# Nanobody mutations at the surface of a STAS domain

The target is a STAS domain-containing protein from Gammaproteobacteria.

Target sequence: MSEDSSNVVVLGAQVDISMAGMLYQQLSSALDADGTAILDGTDTERVDTAGVQLLLAFRRQAEMQGRDWEWRNRPQCLAEAESLLGTETA

Starting nanobody, numbered sequentially along the chain: EVQLVESGGGLVQAGGSLRLSCAASGFTGPILVMTWYRQAPGKEREWVAAIDDGGGPGYADSVKGRFTISRDNSKNTVYLQMNSLKPEDTAVYYCNVIAYDDRGRLAQYWGQGTQVTVSS

Folding the sequences together gives this model.
Amino acid sequence: MSEDSSNVVVLGAQVDISMAGMLYQQLSSALDADGTAILDGTDTERVDTAGVQLLLAFRRQAEMQGRDWEWRNRPQCLAEAESLLGTETA
Amino acid sequence: EVQLVESGGGLVQAGGSLRLSCAASGFTGPILVMTWYRQAPGKEREWVAAIDDGGGPGYADSVKGRFTISRDNSKNTVYLQMNSLKPEDTAVYYCNVIAYDDRGRLAQYWGQGTQVTVSS
């Protein structure tokens, strides 16, 4: 079940380059909304390089703006992608 | 100052080809994704193709096998080679860039668009 709230970003099964524009819009909307920004990774099965970089940028921006944010069901595939790329944890 | 300038649009008969260019300038941070969108009159904007900083491309199903996206990092330019054009490809094509700005924040930039018209 997905939520349509602007503060919740429901990541689909594929977090990849084809979703980059949509993900950017959803993340930006979540940062503009009231309340805690929530990333929901329940259904996510694959994250590519573009996906990792967008999620890291979101975390960085939320922290710079002093916004509360949190994961709901952080996807395991994200941790694997981050390890292979040598990036920080999103 | 960030600028995106599209070019290469025009009028072409069905079955023809066009090559669109988007020249990006003024970026101070890394460019993550360069994307082509299109919008036909009365329709929603549609994702067409994108390319990441490592050269990995993605395509919408409606253009796979006909369109090729590429980038020239020395010129900071992305191209869309459009072959076997159909009247359904008629639209304004927009260049989009997602990049870090000079403060490390993600920002999205749009070009003004270039018209592609495919006549039957």

All structures and effects on binding described here are computed predictions that have not been tested by experiment.

## CDR2 and CDR3 at target I17, Q25 and Q61

With A50L, predicted binding drops sharply. In the starting design, A50 of the binder's CDR2 rests against target I17, whereas the leucine variant has no reliable placement on the target. Both side chains are nonpolar, so size is the likely difficulty: there may be room here for a methyl group and little more.

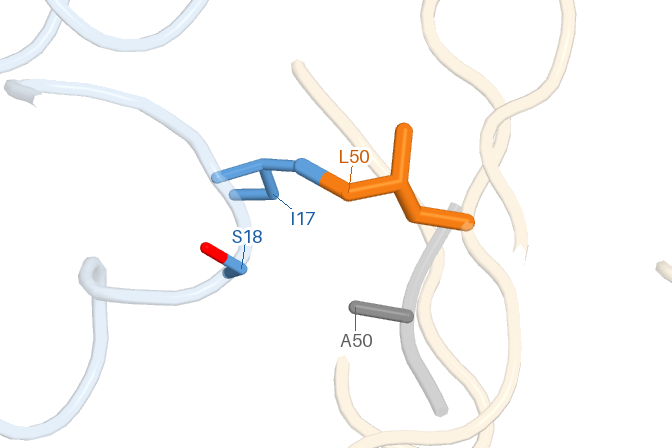
Binder mutation A50L near target I17 and S18, with the old side chain in gray, the new one in orange and target residues in blue. Dashes in these pictures mark polar contacts in a single prediction; the description keeps to bonds found in a majority of the models.

In the Q108E variant, the predicted interaction with the target is strengthened. The CDR3 glutamine lies against target Y24. Glutamate keeps that contact and adds a hydrogen bond to target Q25. The two side chains have nearly the same shape, but a carboxylate is a stronger acceptor for an amide's hydrogens, which plausibly explains the gain. This variant becomes the best design so far.

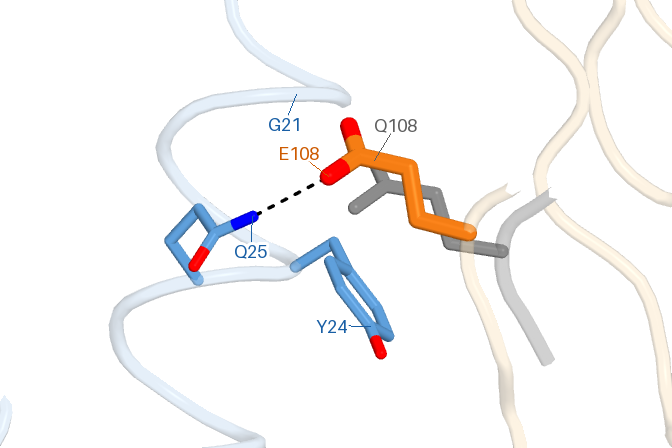
Binder mutation Q108E with target G21, Y24 and Q25.

For R105K, the predicted verdict on binding is neutral. Arginine and lysine at this CDR3 position both lie against target Q61. Each is long, flexible and positively charged, and the contact does not appear to need arginine's guanidinium group. R105 stays.

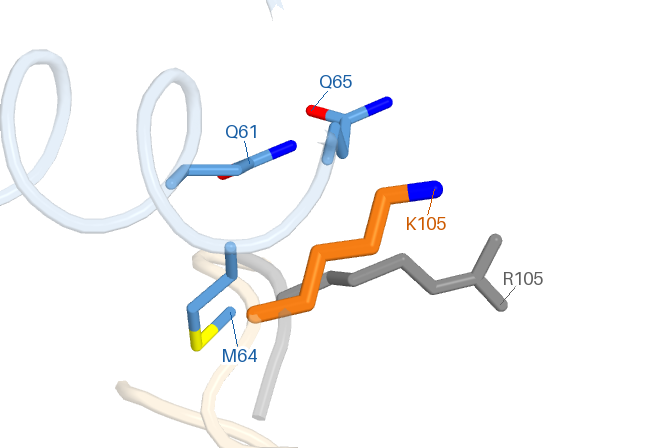
Binder mutation R105K with target Q61, M64 and Q65.

## CDR1 and the residues around it

With L32G+A107D, binding is expected to fall steeply. In the best design so far, L32 of CDR1 grazes target Q53, L54 and A57, and A107 of CDR3 grazes target Y24. The variant cannot be placed with confidence. Glycine removes a nonpolar side chain and loosens the backbone, while aspartate puts a charge near an aromatic ring. Either could be responsible, and neither is kept.

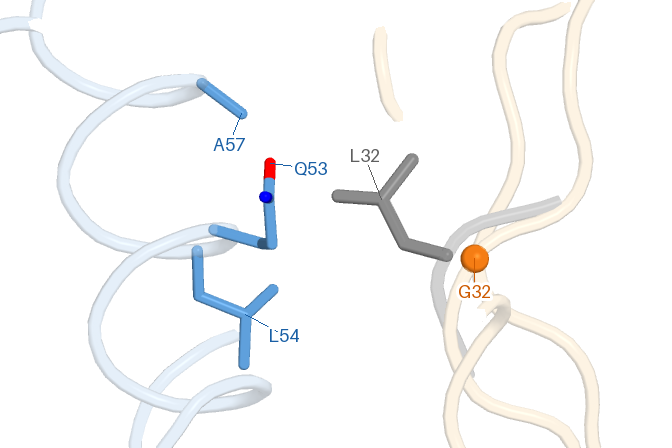
Binder mutation L32G with target Q53, L54 and A57, the variant overlaid on the earlier design's pose.

In the L32Q+G56S variant, the modeled interaction is greatly weakened. The light contacts of binder L32 with target Q53, L54 and A57, and of CDR2 residue G56 with target I17, give way to an uncertain binding geometry. Both mutations bring polar groups toward partly nonpolar surface, which may be costly, but their effects cannot be separated. The pair is dropped.

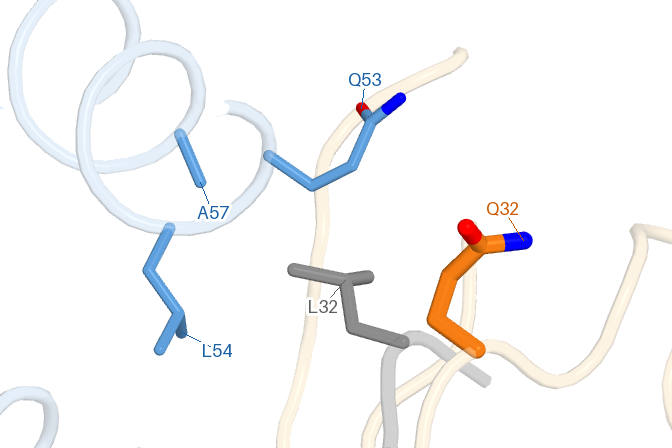
Binder mutation L32Q with target Q53, L54 and A57.

Looking at I51V, the computed effect on binding is neutral. This CDR2 residue only brushes target I17, before and after. Valine is one carbon shorter but still branched and nonpolar, and so marginal a contact seems indifferent to the trim. I51 is retained.

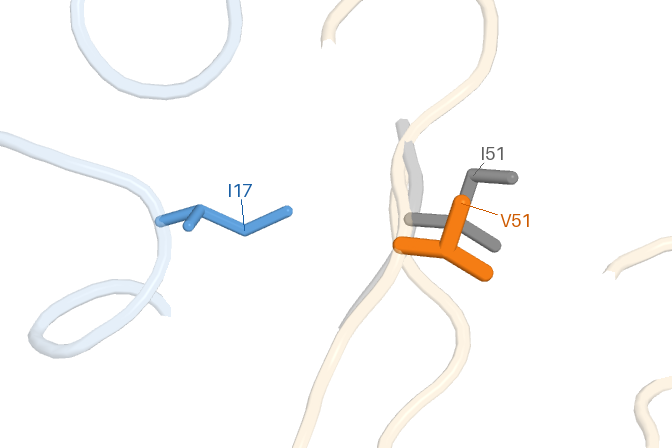
Binder mutation I51V with target I17.

What happens with L32W is that predicted binding goes down a long way. Leucine sits lightly against target Q53, L54 and A57, while tryptophan leaves the binder without a dependable pose. Because this mutation comes alone, it shows that position 32 matters despite its modest contacts. The large, rigid indole probably does not fit against the target helix. L32 stays.

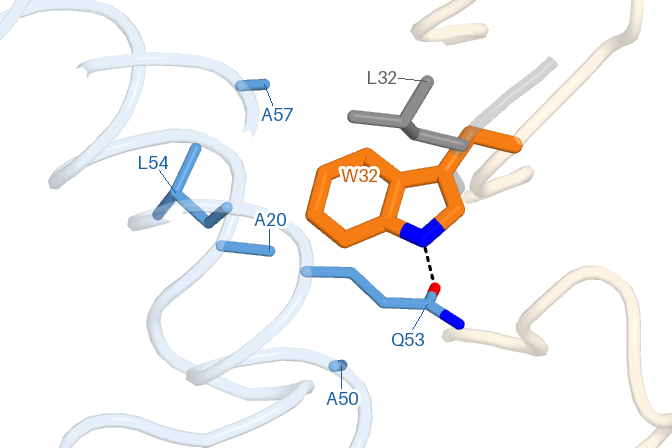
Binder mutation L32W with target A20, A50, Q53, L54 and A57.

In the V33T+A107L variant, the predicted interaction is much weaker. V33 of CDR1 nestles against target I17 and A20, but threonine retains only a faint contact with A20. Binder position 107 skims target Y24 as either alanine or leucine. Elsewhere, binder D52 settles against target I17 and the backbone of binder L106 gains a hydrogen bond to target Y24, yet these do not compensate. Replacing a methyl with a hydroxyl on a nonpolar patch is a plausible cause, although A107L may contribute. Both are discarded.

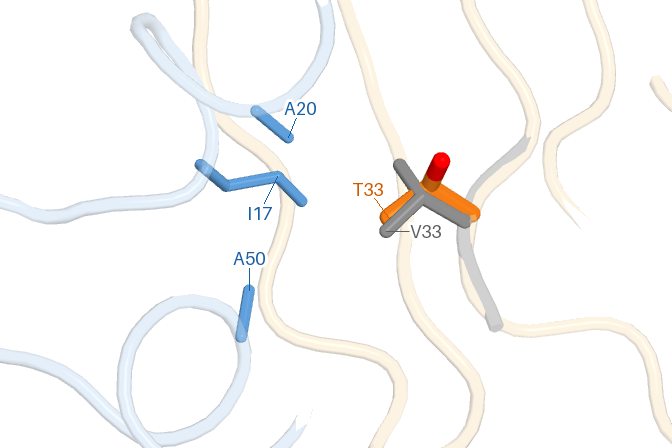
Binder mutation V33T with target I17, A20 and A50.

## The CDR2 loop and its CDR3 neighbors

For G56V+E108I, the predicted verdict is unfavorable. Binder position 56 remains in slight contact with target I17. Isoleucine at 108 still lies against target Y24, but its hydrocarbon side chain cannot make glutamate's hydrogen bond to target Q25. The loss fits the earlier gain from Q108E, though a branched residue in place of glycine could also strain CDR2. G56 and E108 stay.

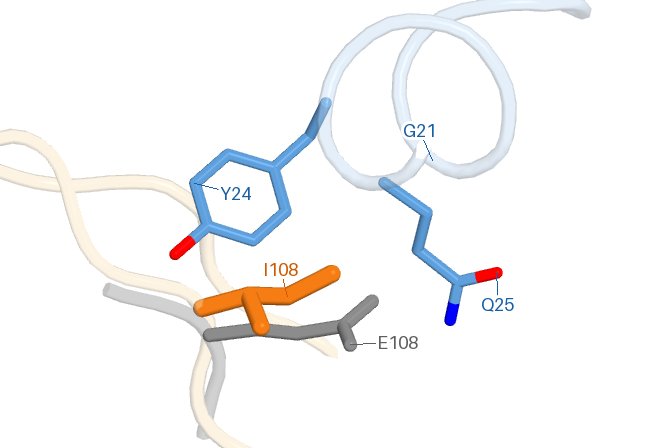
Binder mutation E108I with target G21, Y24 and Q25.

With D52N+Y100N, predicted binding goes down. At CDR2 position 52, aspartate and asparagine both graze target I17, T49 and A50. In CDR3, Y100 rests on target A57, which the shorter asparagine scarcely reaches. The variant gives up a negative charge and trades an aromatic ring for an amide, and this trial cannot tell which matters. Neither mutation is carried forward.

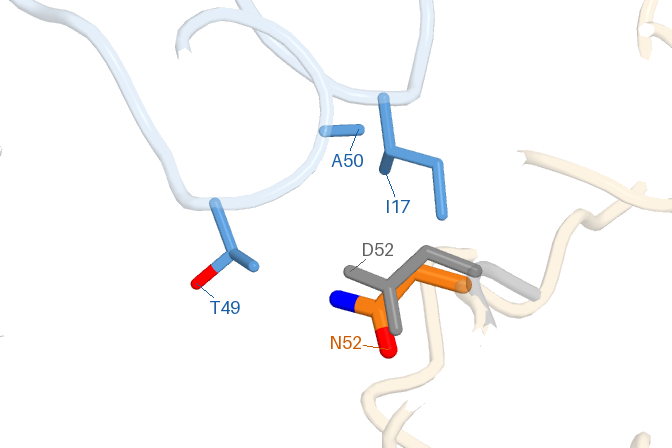
Binder mutation D52N with target I17, T49 and A50.

In the P57T variant, the modeled interaction is preserved. Proline and threonine at this CDR2 position both make only glancing contact with target I17, and binder D52 comes to rest more firmly against that same residue. The loop apparently does not depend on proline's rigidity. With no clear gain, P57 stays.

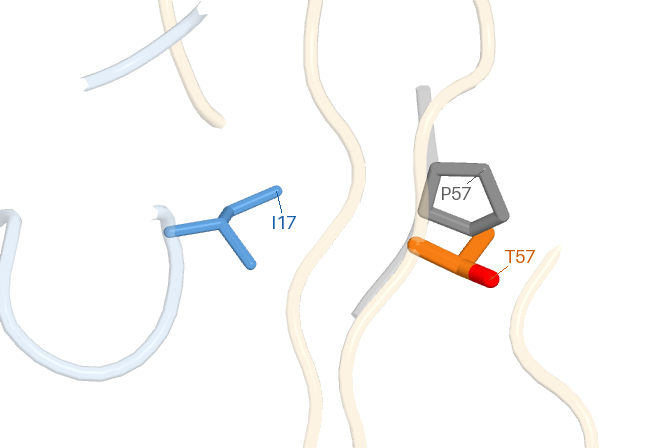
Binder mutation P57T with target I17.

Looking at D53S+G54V, the predicted verdict is favorable. Neither of the original CDR2 residues has a consistent contact with the target. Now binder S53 forms a hydrogen bond to target Q53, and binder V54 lightly meets target T49. A small hydroxyl suits an amide partner, and valine offers nonpolar surface to threonine's methyl group. The credit cannot be divided between them, and both join Q108E in the best design so far.

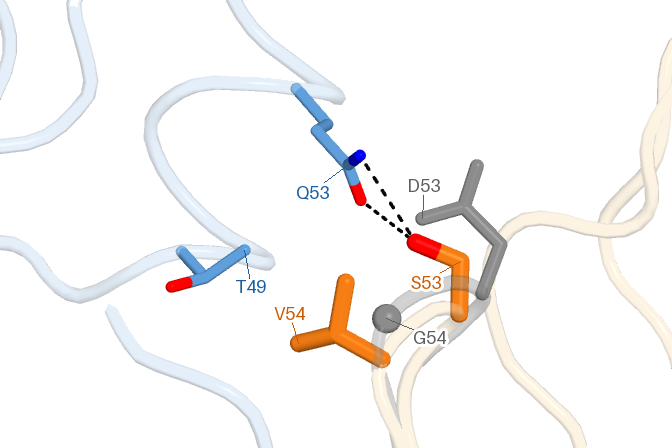
Binder mutations D53S and G54V with target T49 and Q53.

With G58E, binding is predicted to decline. The CDR2 glycine only brushes target I17, whereas glutamate presses against it, and the hydrogen bond between binder S53 and target Q53 disappears. Closer contact need not help: a charged group is a poor partner for isoleucine, and the added side chain may displace the loop. G58 is kept.

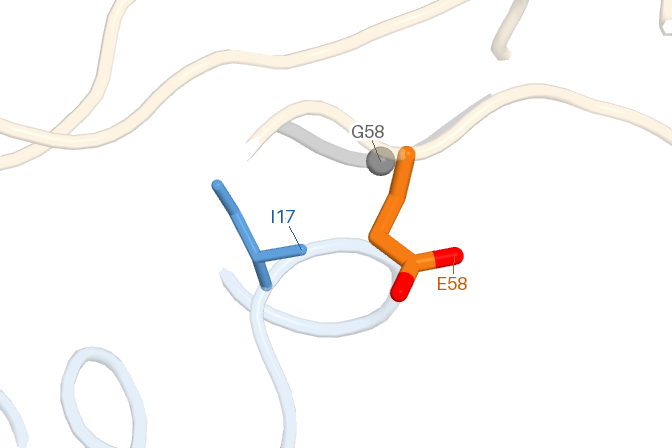
Binder mutation G58E with target I17.

## CDR1 and CDR3 along the target helices

In the V33I variant, the predicted interaction holds about level. Valine lies against target I17 and A20, while the longer isoleucine meets target A50 and L54 instead. Binder I98 also loses its contact with target A20. One set of nonpolar contacts seems to be exchanged for another of similar worth, and V33 stays.

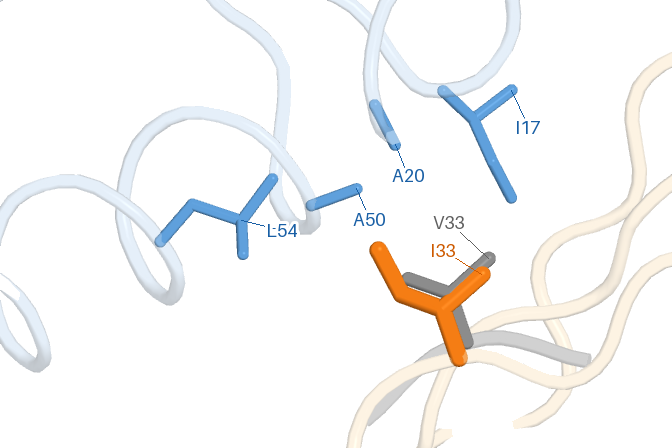
Binder mutation V33I with target I17, A20, A50 and L54.

For Y100T, the computed verdict on binding is favorable. Tyrosine rests on target A57, which threonine only grazes. Binder D52 gains a firm contact with target A50, while binder S53 loses its hydrogen bond to target Q53. These contacts do not clearly explain the improvement, though removing the ring may let the binder seat differently. Smaller size is not a general rule, since asparagine here was part of a poorer pair. Y100T enters the best design so far.

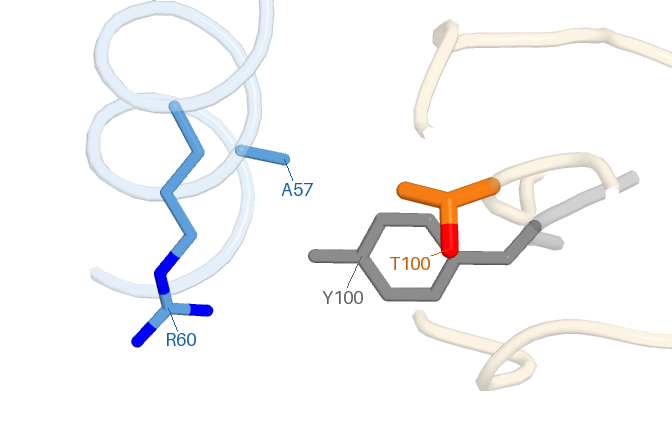
Binder mutation Y100T with target A57 and R60.

What happens with R105L is that predicted binding stays put. Leucine keeps arginine's contact with target Q61 and also reaches target Q65, while binder D52 loses its close contact with target A50. Together with R105K, this suggests that position 105 contributes through its hydrocarbon portion and does not need a positive charge. R105 is retained.

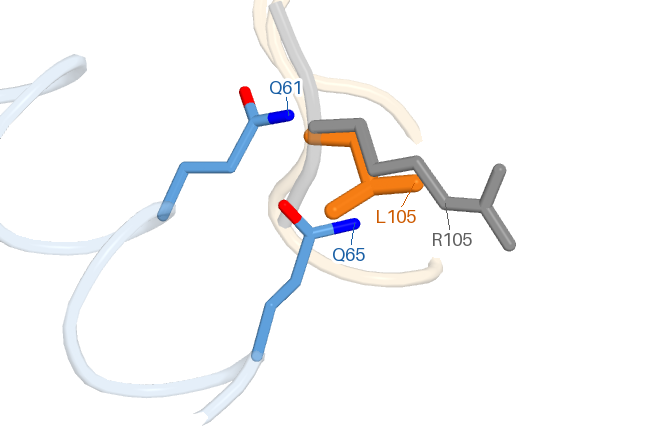
Binder mutation R105L with target Q61 and Q65.

In the T100A+L106R variant, the modeled interaction is severely weakened. Binder T100 only skims target A57, but L106 of CDR3 sits among target Y24, L27, A57 and F58, with a backbone hydrogen bond to target Q61. The variant has no trustworthy pose. Putting arginine's charge into this nonpolar pocket is the likelier cause, although T100A is not tested alone. Both are dropped.

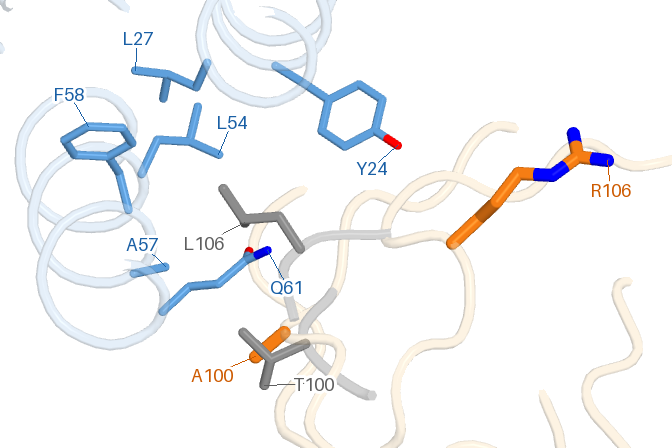
Binder mutations L106R and T100A with target Y24, L27, L54, A57, F58 and Q61, the variant overlaid on the earlier design's pose.

Looking at L32I+G58N, the predicted verdict is unfavorable. Binder L32 by now lies firmly against target Q53 and L54, and isoleucine does the same. Asparagine at binder position 58 moves in against target I17, and binder D52 loses its close contact with target A50. The resemblance to G58E suggests that a polar side chain at 58 is unwelcome, but the altered branching at 32 may also count. Neither is kept.

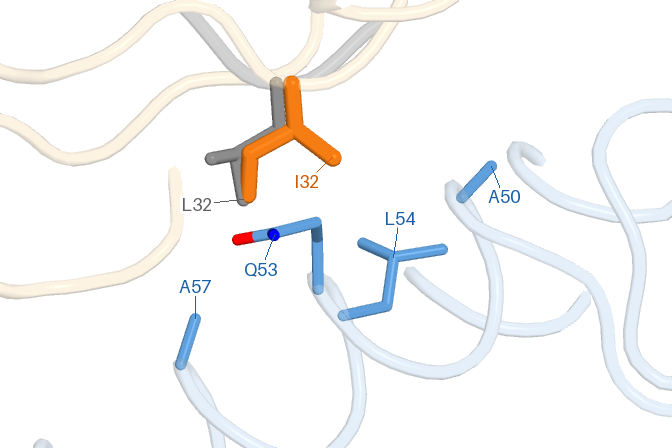
Binder mutation L32I with target A50, Q53, L54 and A57.

With A50Y+I98R, predicted binding falls sharply. Binder A50 rests against target I17, and I98 of CDR3 against target A20 and Y24; after the mutations, no binding geometry is convincing. Tyrosine adds bulk where leucine was already poorly tolerated, and arginine brings charge to a nonpolar contact. Either might be enough, and both are discarded.

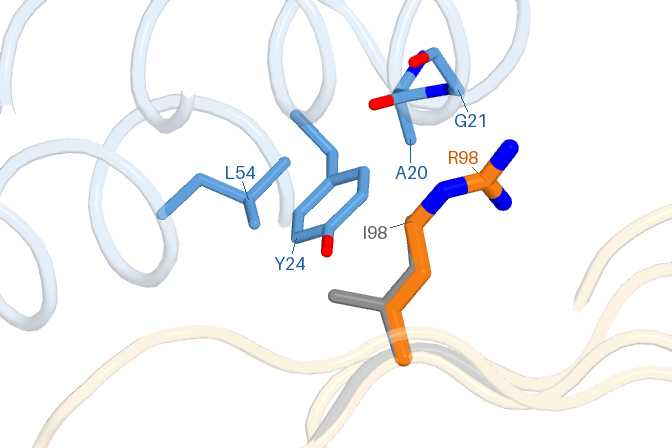
Binder mutation I98R with target A20, G21, Y24 and L54, the variant overlaid on the earlier design's pose.

## The whole interface

The best design overall carries D53S+G54V+Y100T+Q108E. It is predicted to bind far better than the starting nanobody, and its interface is modeled with confidence.

Final sequence: EVQLVESGGGLVQAGGSLRLSCAASGFTGPILVMTWYRQAPGKEREWVAAIDSVGGPGYADSVKGRFTISRDNSKNTVYLQMNSLKPEDTAVYYCNVIATDDRGRLAEYWGQGTQVTVSS

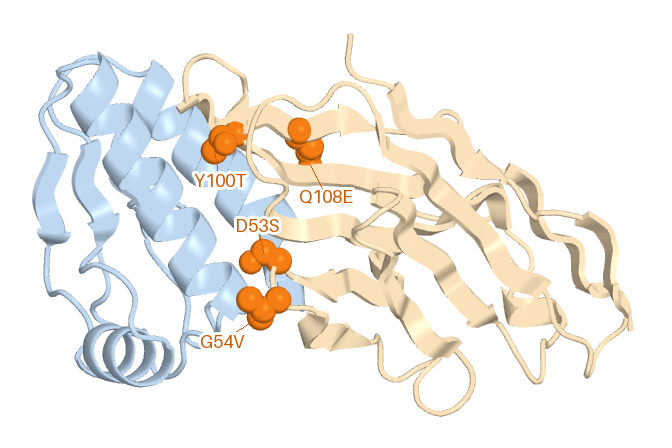
The final complex, with the target in pale blue, the binder in pale orange and the side chains that differ from the start as orange spheres.

The predictions favor a binder that covers this helical surface with nonpolar side chains of well-matched size. In CDR3, L106 occupies the pocket formed by target Y24, L27, A57 and F58, with its backbone hydrogen-bonded to target Q61, and I98 covers target A20 and Y24. In CDR1, L32 meets target Q53 and L54, and V33 meets target I17 and A20, with isoleucine an acceptable alternative at 33. Target I17 is also enclosed by the binder's small A50 and by framework residue W47, which touches target S18 as well.

Around this core, the predictions favor glutamate at binder position 108, where it lies against target Y24 and hydrogen-bonds to target Q25, and threonine over tyrosine at 100. Binder S53 and V54 help as a pair. In the final model V54 and D52 lie against target T49, and D52 also meets target A50, but the S53 hydrogen bond is absent. Binder positions 51, 57 and 105 tolerate the substitutions tried.

The clearest things to avoid, on these predictions, are added bulk at binder position 50, tryptophan at 32 and glutamate in place of G58. Polar or charged residues at 32, 33, 98 and 106 also look risky, although that evidence comes only from paired mutations.